The target was a bacterial PIN domain-containing protein, possibly represented here by a single domain. The binding site spanned several strands, nearby loops and a short stretch of helix, and the binder was a helical miniprotein of 66 residues. All structures and outcomes below were predicted from a structural model and, although plausible, have not been verified by experiment.

Target sequence: MAGKTGYTRVLRYFLIDTCLLIKGTEDSNIFFNFYNELNIKYQPVFLIHEGIKFEFLRSAVSADVKQKREELLNILDVTVLPQNKFDDDILQIAQIYHANKVQPNQIHYIDVINAAILNQFAGRVHLLTIDNNDYPPCLFNYEEFFSMEKNNQRSIVGEYIFSKEKYHEGLVKLAAATKEIKK

Starting binder sequence: MTEIEREFLELNYKALEKGDEELEEKYKEKFKEYWFKYYGDKDEENFQKIFKKAMKEIIKEAMEKN

In silico complex, binder last:
């Protein structure tokens, strides 16, 4: 048996949301600082789904922007997954958000799809995002942050973990509300 | 990939889907033991690259199937 090295980094699957990908093409030097820090901590495997790919590419009209966005996806060696097939999960997540007073205009449909995919993997795929308000604590635990510096401001990349415990609690709340007799 | 390789990778995927980190690591190690034994490769970094590539395919196939 080969001996373990003292430097074996943990393999980690990440779903990268659209805003972080866009940021990566707009300021590649700062993005690669974040990317290098991530690789120090993890052996990352990057995932996106067809919806994220669509959002990322739909604003890439000029040839220069198209090339930069495709280059970033190649550098990250992302795997593009089929879009969510679990419509019931999407609805239940949205209802859990509603029951927890998460404002409907705060959460976009694609963020709910992201949560549904992360739920499918029971929290073993982690989310990377710069939109920290889009993944509320009623379903997510905050794991870590990574700083990106840009002149006079700093961007924060958050690592979030979908919590099956919180999801189960949300489902129990929904079941109880459904059985409630309205007056 | 061989049938045995696929079996260990699919078991790893099922552990990933359950959130069972111990079982996930167990099947990764079984795949690694098979890989080192039958291909003569003892390079840990190369194994990690092979495993990552294979799991990307398994994950994608599993999501397309359903």
């Amino acid at each position: 048996m080969a001996g373990k090295t003292g430097y074996t980094r943990v393999l980690r699957y990440f779903l990268i949301d659209t805003c972080l990908l866009i940021k990566g093409t707009e300021d590649s030097n700062i993005f690669f600082n974040f990317y290098n820090e991530l690789n120090i901590k993890y052996q990352p495997v990057f995932l996106i789904h067809e919806g994220i790919k669509f959002e990322f590419l739909r604003s890439a009209v000029s040839a220069d922007v198209k090339q930069k966005r495709e280059e970033l996806l190649n550098i990250l060696d992302v795997t593009v997954l089929p879009q969510n097939k679990f419509d019931d999960d999407i609805l239940q997540i949205a209802q859990i958000y509603h029951a927890n007073k998460v404002q409907p205009n705060q959460i976009h449909y694609i963020d709910v799809i992201n949560a549904a995919i992360l739920n499918q993997f029971a929290g073993r795929v982690h989310l990377l995002t710069i939109d920290n308000n889009d993944y509320p604590p009623c379903l997510f635990n905050y794991e870590e942050f990574f700083s990106m510096e840009k002149n006079n401001q700093r961007s924060i990349v958050g690592e979030y973990i979908f919590s099956k415990e919180k999801y189960h609690e949300g489902l129990v709340k929904l079941a109880a509300a459904t059985k409630e007799i309205k007056k | 990939m061989t049938e045995i390789e696929r079996e260990f990778l699919e078991l790893n995927y099922k552990a990933l889907e359950k959130g069972d980190e111990e079982l996930e690591e167990k099947y990764k190690e079984k795949f690694k033991e098979y890989w080192f034994k039958y291909y003569g490769d003892k390079d840990e970094e190369n194994f990690q690259k092979i495993f990552k590539k294979a799991m990307k395919e398994i994950i994608k196939e599993a999501m397309e199937k359903n």

Each round applied a pair of changes to the binder and compared the result with the running best, initially the starting design.

## Round 1

Lys56Glu/Glu64Ile changed helix 3. Lys56 had packed against target Val45 and Thr79 and held target Asp77 by a salt bridge and a hydrogen bond to its backbone, while Glu64 had rested on target Pro82. The variant ranked far worse. Both new residues kept the packing, but Glu56 put a negative charge beside Asp77, and binder Lys52 lost contact with target Leu11. Exchanging attraction for repulsion was the likeliest cause, although Ile64 may have contributed.

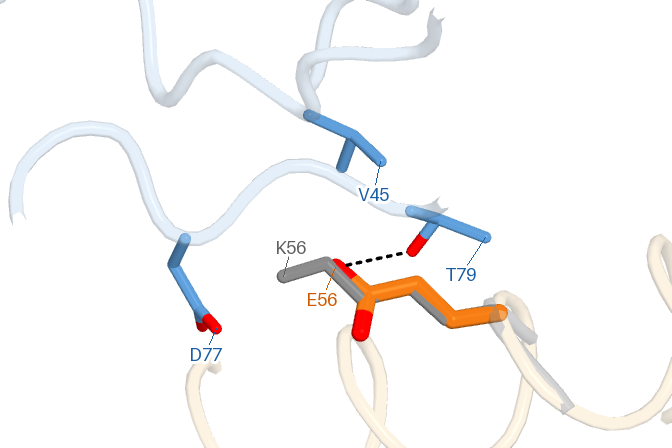
Lys56Glu with target Val45, Asp77 and Thr79, showing the old side chain in gray, the new in orange and the target's residues in blue. These views use one predicted model apiece and draw its polar contacts as dashes; the text goes by what most predictions agree on, which may be fewer bonds.

## Round 2

Leu16Val/Glu17Ser shortened neighbors in helix 1. Leu16 had packed against target Tyr13, Phe121 and Arg124, whereas Glu17 had only grazed target Gln120, Phe121 and Ala122. The pair was predicted to impair binding. Ser17 remained marginal, and Val16 retained only Arg124, suggesting that valine was too short to reach the aromatic rings.

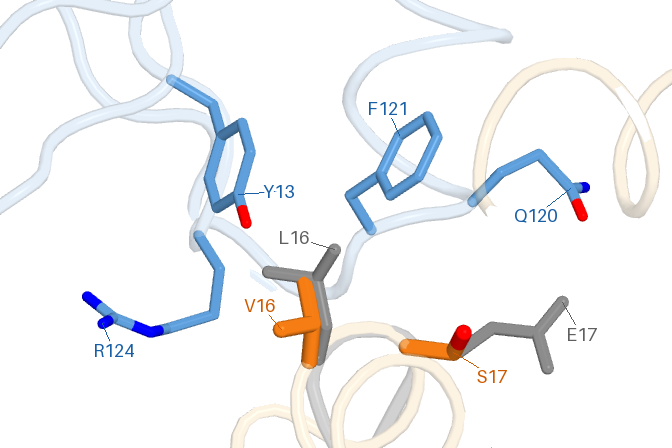
Leu16Val/Glu17Ser with target Tyr13, Gln120, Phe121 and Arg124.

## Round 3

Phe51Tyr/Glu64Lys altered the helix 3 residues lying on target Leu11 and Pro82, respectively. The design was far inferior by the score. Both contacts persisted, but binder Glu21 lost its salt bridge to target Arg124. A hydroxyl near the nonpolar leucine or the charge reversal at position 64 may have shifted the binder, though the local contacts offered no clear explanation.

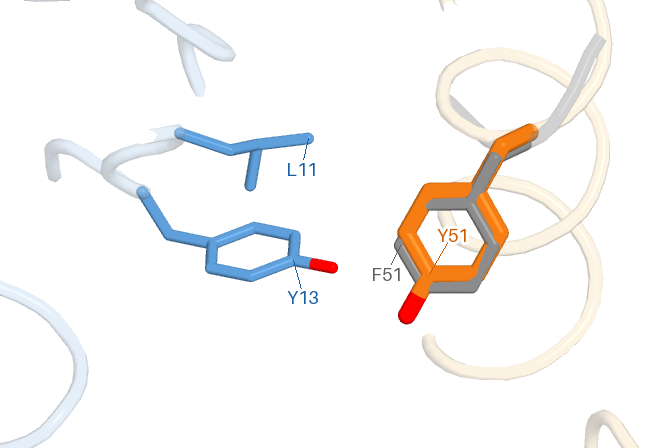
Phe51Tyr with target Leu11 and Tyr13.

## Round 4

Lys28Ile/Lys52Glu removed positive charges from helices 2 and 3. Lys28 had brushed target Leu11, and Lys52 had packed against target Leu11 and Val45. The ranking was essentially unchanged, and the starting design was retained. Ile28 stayed peripheral, Glu52 kept the same packing, and binder Gln48 gained contact with target Tyr7. Position 52 apparently contributed more through its aliphatic stem than its charge.

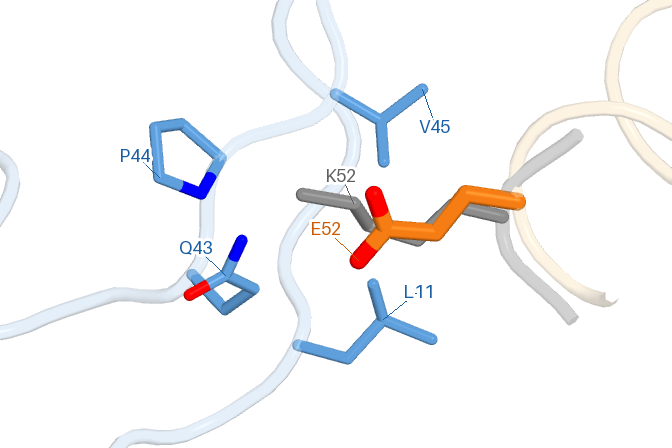
Lys52Glu with target Leu11, Gln43, Pro44 and Val45.

## Round 5

In Glu24Arg/Lys60Asn, the helix 2 glutamate had formed a salt bridge with target Arg124, and the helix 3 lysine had lightly touched the target from Thr79 to Pro82. A much weaker binder was expected. The model could not place it reliably, so new contacts were unknown. Repulsion between binder Arg24 and target Arg124 was a plausible cause, but could not be separated from the effect of Asn60.

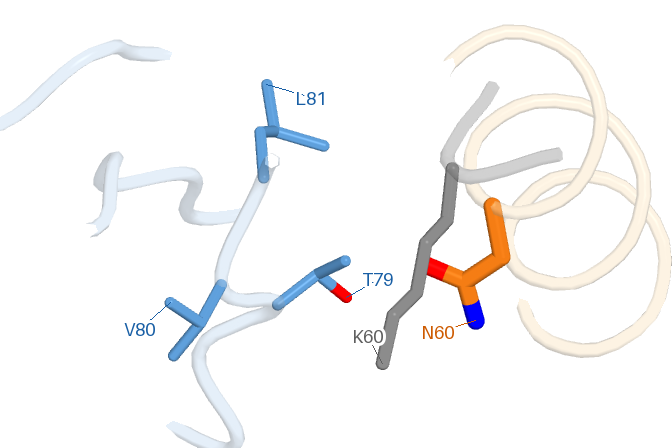
Lys60Asn with target Thr79, Val80 and Leu81, the variant laid onto the earlier design's pose.

## Round 6

Glu17Tyr/Lys56Arg replaced the glutamate skirting target Gln120 and Phe121 and the lysine anchored at target Asp77. This combination ranked far worse. Tyr17 hydrogen-bonded to Gln120 and packed against it and Phe121. Arg56 preserved the salt bridge and packing but lost the hydrogen bond to the Asp77 backbone. Lysine's compact amino group may have fitted there better than arginine's broad guanidinium, although a cost from tyrosine could not be excluded.

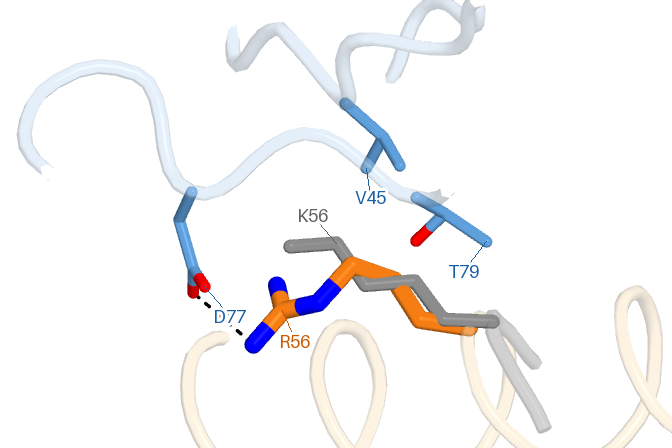
Lys56Arg with target Val45, Asp77 and Thr79.

## Round 7

Glu21Arg/Glu24Ala replaced both helix 2 glutamates that had formed salt bridges with target Arg124, which Glu21 had also packed against. The changes were predicted to impair binding severely. No dependable binding arrangement emerged, probably because Arg124 had lost its acidic partners and would have faced another positive charge.

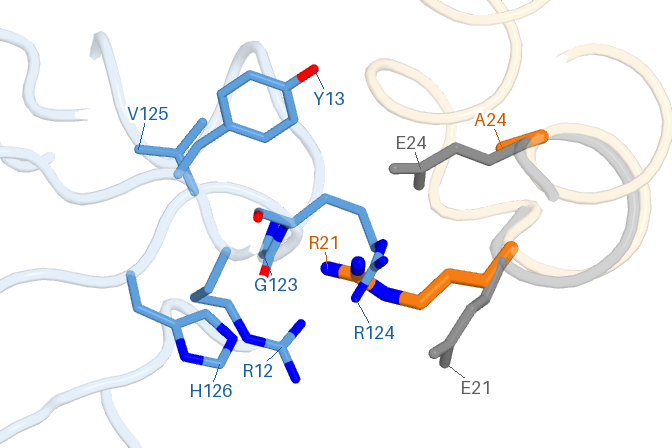
Glu21Arg/Glu24Ala with target Arg12, Tyr13 and Gly123 to His126, the variant laid onto the earlier design's pose.

## Round 8

Gly19Ser/Gln48Arg changed a loop glycine that had grazed target Ala122 and Arg124 and a helix 3 glutamine packed against target Gln43. By the score, the variant was greatly inferior. Its position on the target was uncertain. Serine may have strained a turn suited to glycine, or arginine may have been too large or too positive beside Gln43.

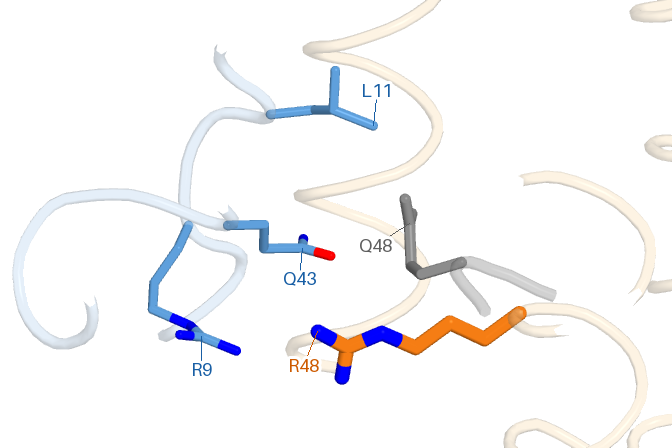
Gln48Arg with target Arg9, Leu11 and Gln43, the variant laid onto the earlier design's pose.

## Round 9

Glu21Asp/Lys28Val shortened a salt-bridge partner of target Arg124 and a lysine at the margin of target Leu11, both in helix 2. The design ranked much worse, and no reliable complex was obtained. Since isoleucine at position 28 had been tolerated in round 4, aspartate was the likelier cause: it kept the charge but may have lacked the reach of glutamate. Valine's low helix propensity could also have mattered.

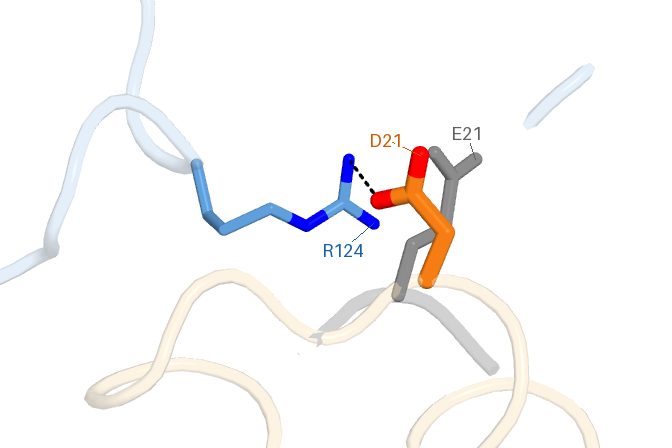
Glu21Asp with target Arg124.

## Round 10

Lys56His/Lys60Phe put rings on successive turns of helix 3. Lys56 had engaged target Val45, Asp77 and Thr79, and Lys60 had only skimmed target Thr79 to Pro82. The expected result was a far weaker binder. The model gave no trustworthy placement. Histidine, shorter than lysine and mostly uncharged, probably could not maintain the interactions with Asp77.

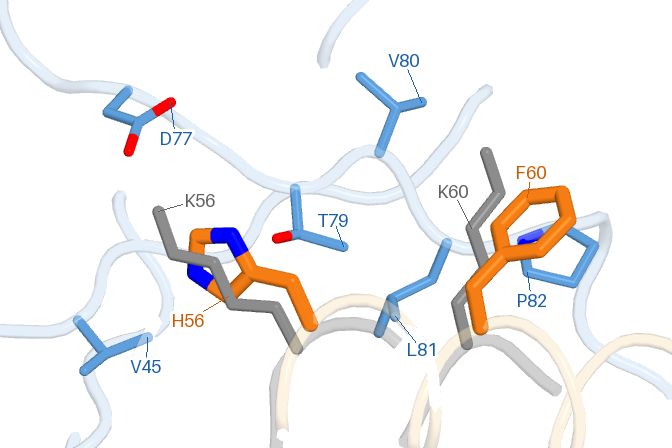
Lys56His/Lys60Phe with target Val45, Asp77 and Thr79 to Pro82.

## Round 11

Asn12Asp/Glu24Trp altered a helix 1 asparagine in faint contact with target Tyr13 and a glutamate paired with target Arg124. A large impairment of binding was predicted, with the binder's location unresolved. Tryptophan would have removed the salt bridge while adding bulk. As in rounds 5 and 7, the result suggested a need for Glu24, though it was never changed alone.

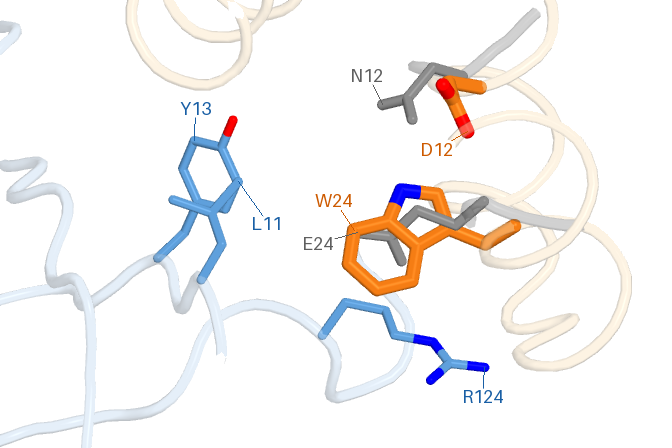
Asn12Asp/Glu24Trp with target Leu11, Tyr13 and Arg124.

## Round 12

Glu17Arg/Lys60Phe replaced residues in marginal contact with the target, the former near Gln120 to Ala122 and the latter near Thr79 to Pro82. The variant was superior by the score and became the running best. Arg17 hydrogen-bonded to the backbone of target Gln120 and packed against Gln120 and Phe121, while Phe60 settled on target Pro82. Binder Tyr13 lost its contact with target Phe121.

Arginine's long side chain and the affinity of aromatic rings for proline could each explain the predicted gain. The presence of Phe60 here also pointed to His56 as the liability in round 10.

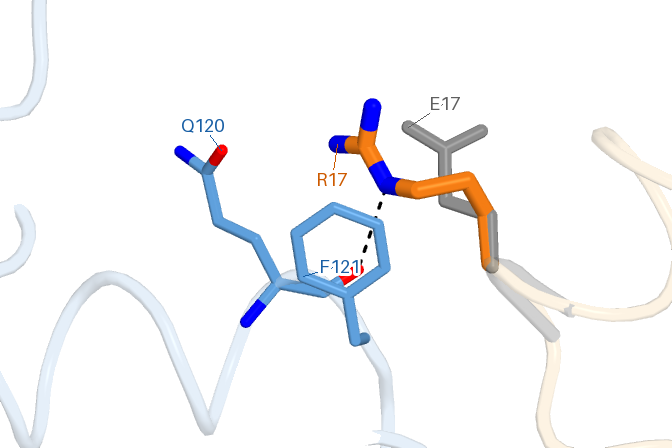
Glu17Arg with target Gln120 and Phe121.

## Round 13

Lys18Arg/Phe51Tyr was made on the round 12 design. The backbone of Lys18, in helix 1, had hydrogen-bonded to target Lys164, and Phe51 had packed against target Leu11. The pair ranked worse. Arg18 lost that bond and only brushed target Ala122, while Tyr51 stayed on Leu11. The lost bond may have mattered, but Tyr51 had also accompanied the decline in round 3, hinting that its hydroxyl was unfavorable.

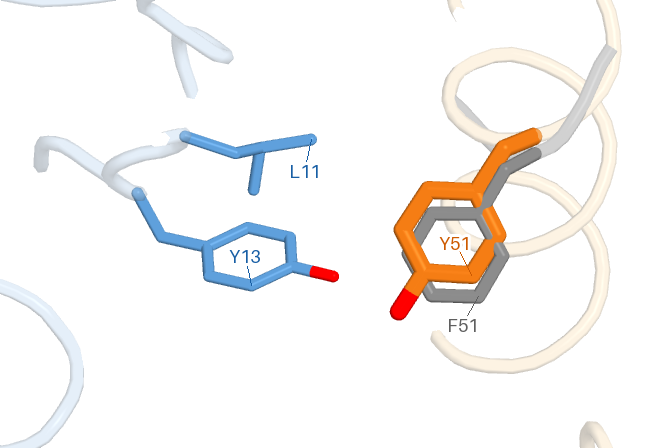
Phe51Tyr with target Leu11 and Tyr13.

## Round 14

Arg17Glu/Met63Leu reverted the arginine engaging target Gln120 and Phe121 and replaced a helix 3 methionine packed against target Leu81, Pro82, Phe86 and Phe121. The variant was expected to be a weaker binder. Glu17 made only glancing contact. Leu63 lost Phe86, although its backbone hydrogen-bonded to target Asn84 and binder Tyr13 regained target Phe121. Either the missing interactions with Gln120 or the shorter reach of leucine could have been responsible.

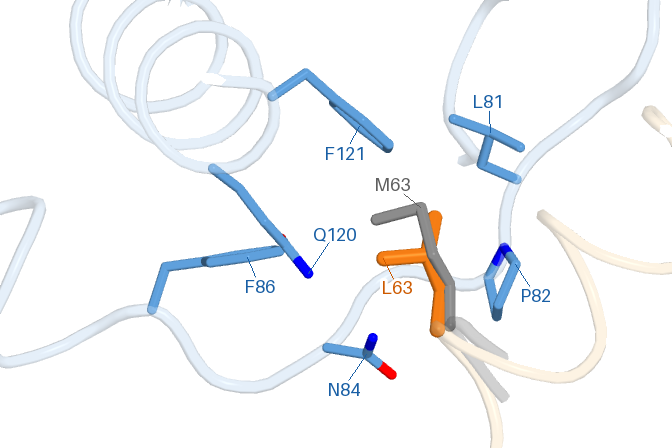
Met63Leu with target Leu81, Pro82, Asn84, Phe86, Gln120 and Phe121.

## Round 15

Lys52Tyr/Ile59Thr changed helix 3. Lys52 had packed against target Leu11 and Val45 and, in the running best, hydrogen-bonded to the backbone of target Pro44. Ile59 had lain against target Tyr13. The design proved far inferior by the score and could not be positioned with confidence. A rigid ring may have crowded position 52, or the smaller, polar threonine may have weakened the hydrophobic contact at position 59.

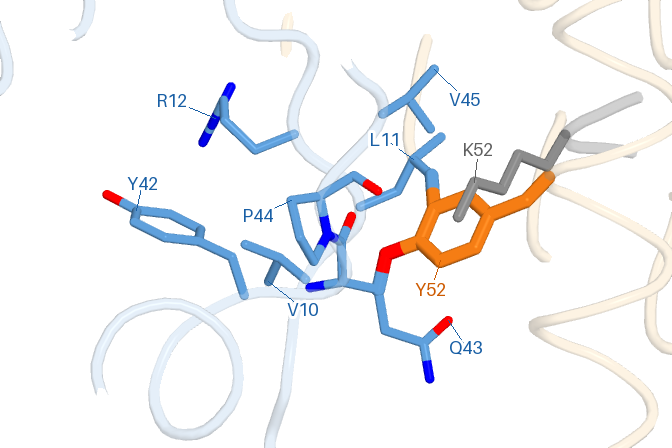
Lys52Tyr with target Val10 to Arg12 and Tyr42 to Val45.

## Round 16

Leu16Ile/Asn66Ile altered the leucine packed against target Tyr13, Phe121 and Arg124 and the C-terminal asparagine, which had grazed target Lys85. The changes were predicted to improve binding, and this design became the running best. Unlike valine in round 2, Ile16 preserved all of leucine's partners. Ile66 packed against target Phe86. This added hydrophobic contact was a likely source of the gain, although a better fit at position 16 was also possible.

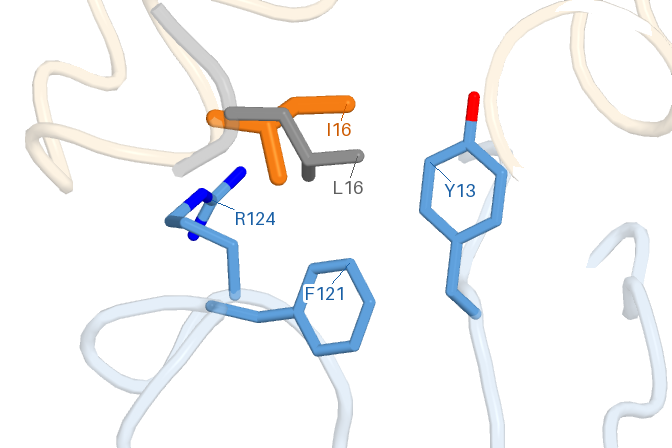
Leu16Ile with target Tyr13, Phe121 and Arg124.

## Round 17

Arg17Glu/Lys52Arg was made on the round 16 design. Arg17 had packed against target Gln120 and hydrogen-bonded to its side chain and backbone, and Lys52 had contacted target Leu11, Pro44 and Val45. The variant ranked about the same and was not carried forward. Glu17 kept a hydrogen bond to Gln120. Arg52 retained its packing and exchanged the Pro44 hydrogen bond for one to target Gln43. Binder Tyr13 also gained target Phe121, and binder Ile66 reached target Gln120. These contacts may have offset the losses, so arginine at position 17 appeared dispensable in this context.

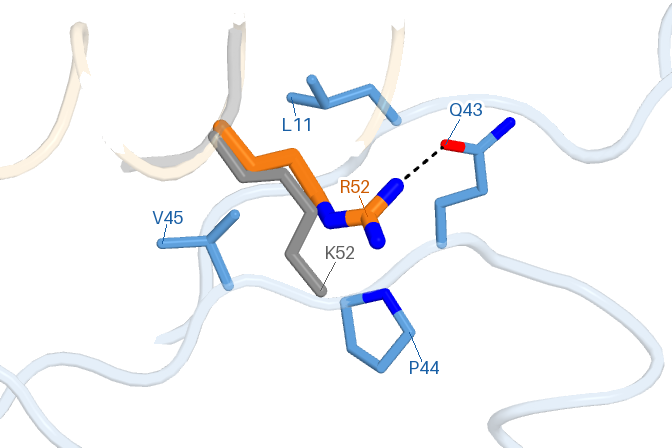
Lys52Arg with target Leu11, Gln43, Pro44 and Val45.

## The final design and the target's preferences

The best design overall was that of round 16, carrying Leu16Ile/Glu17Arg/Lys60Phe/Asn66Ile. It ranked far better than the start, and its interface was modelled with confidence.

Final binder sequence: MTEIEREFLELNYKAIRKGDEELEEKYKEKFKEYWFKYYGDKDEENFQKIFKKAMKEIIFEAMEKI

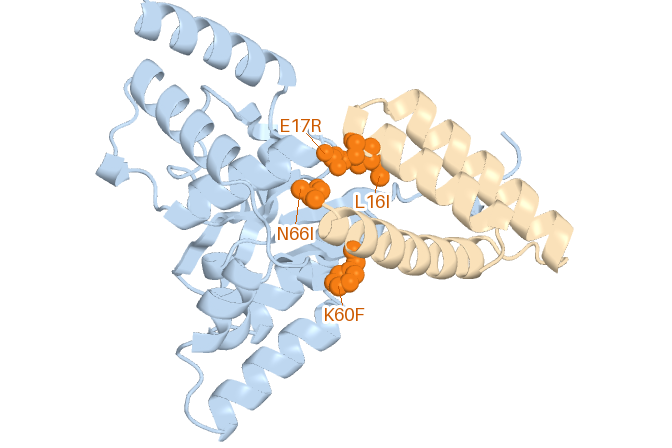
The final complex, with the target in pale blue, the binder in pale orange and the side chains that differ from the start as orange spheres.

Because changes were paired, preferences at individual positions remained inferences. The predictions favored glutamates at binder positions 21 and 24, facing target Arg124, and lysine at 56, facing target Asp77. Every variant that altered one of these ranked far worse, even when the charge was conserved.

Between these charged anchors, the predictions favored hydrophobic coverage: isoleucine or leucine at binder position 16 and isoleucine at 59 against target Tyr13 and Phe121, and phenylalanine at 51 against target Leu11. Binder Phe60, Met63 and Ile66 extended this coverage across target Leu81, Pro82 and Phe86. Position 52 accepted long, flexible side chains of either charge, and position 17 could hydrogen-bond to target Gln120, with arginine the retained choice. Binder Gln48, Met55 and Glu64 completed the interface at target Gln43, Tyr13 and Pro82, respectively.

The predictions argued against like charges facing target Asp77 or Arg124 and against shortening the binder's side chains at positions 16 and 21. More tentatively, they disfavored hydroxyl groups at 51 and 59, a bulky ring at 52, and changes to Gly19, Gln48 or Glu64.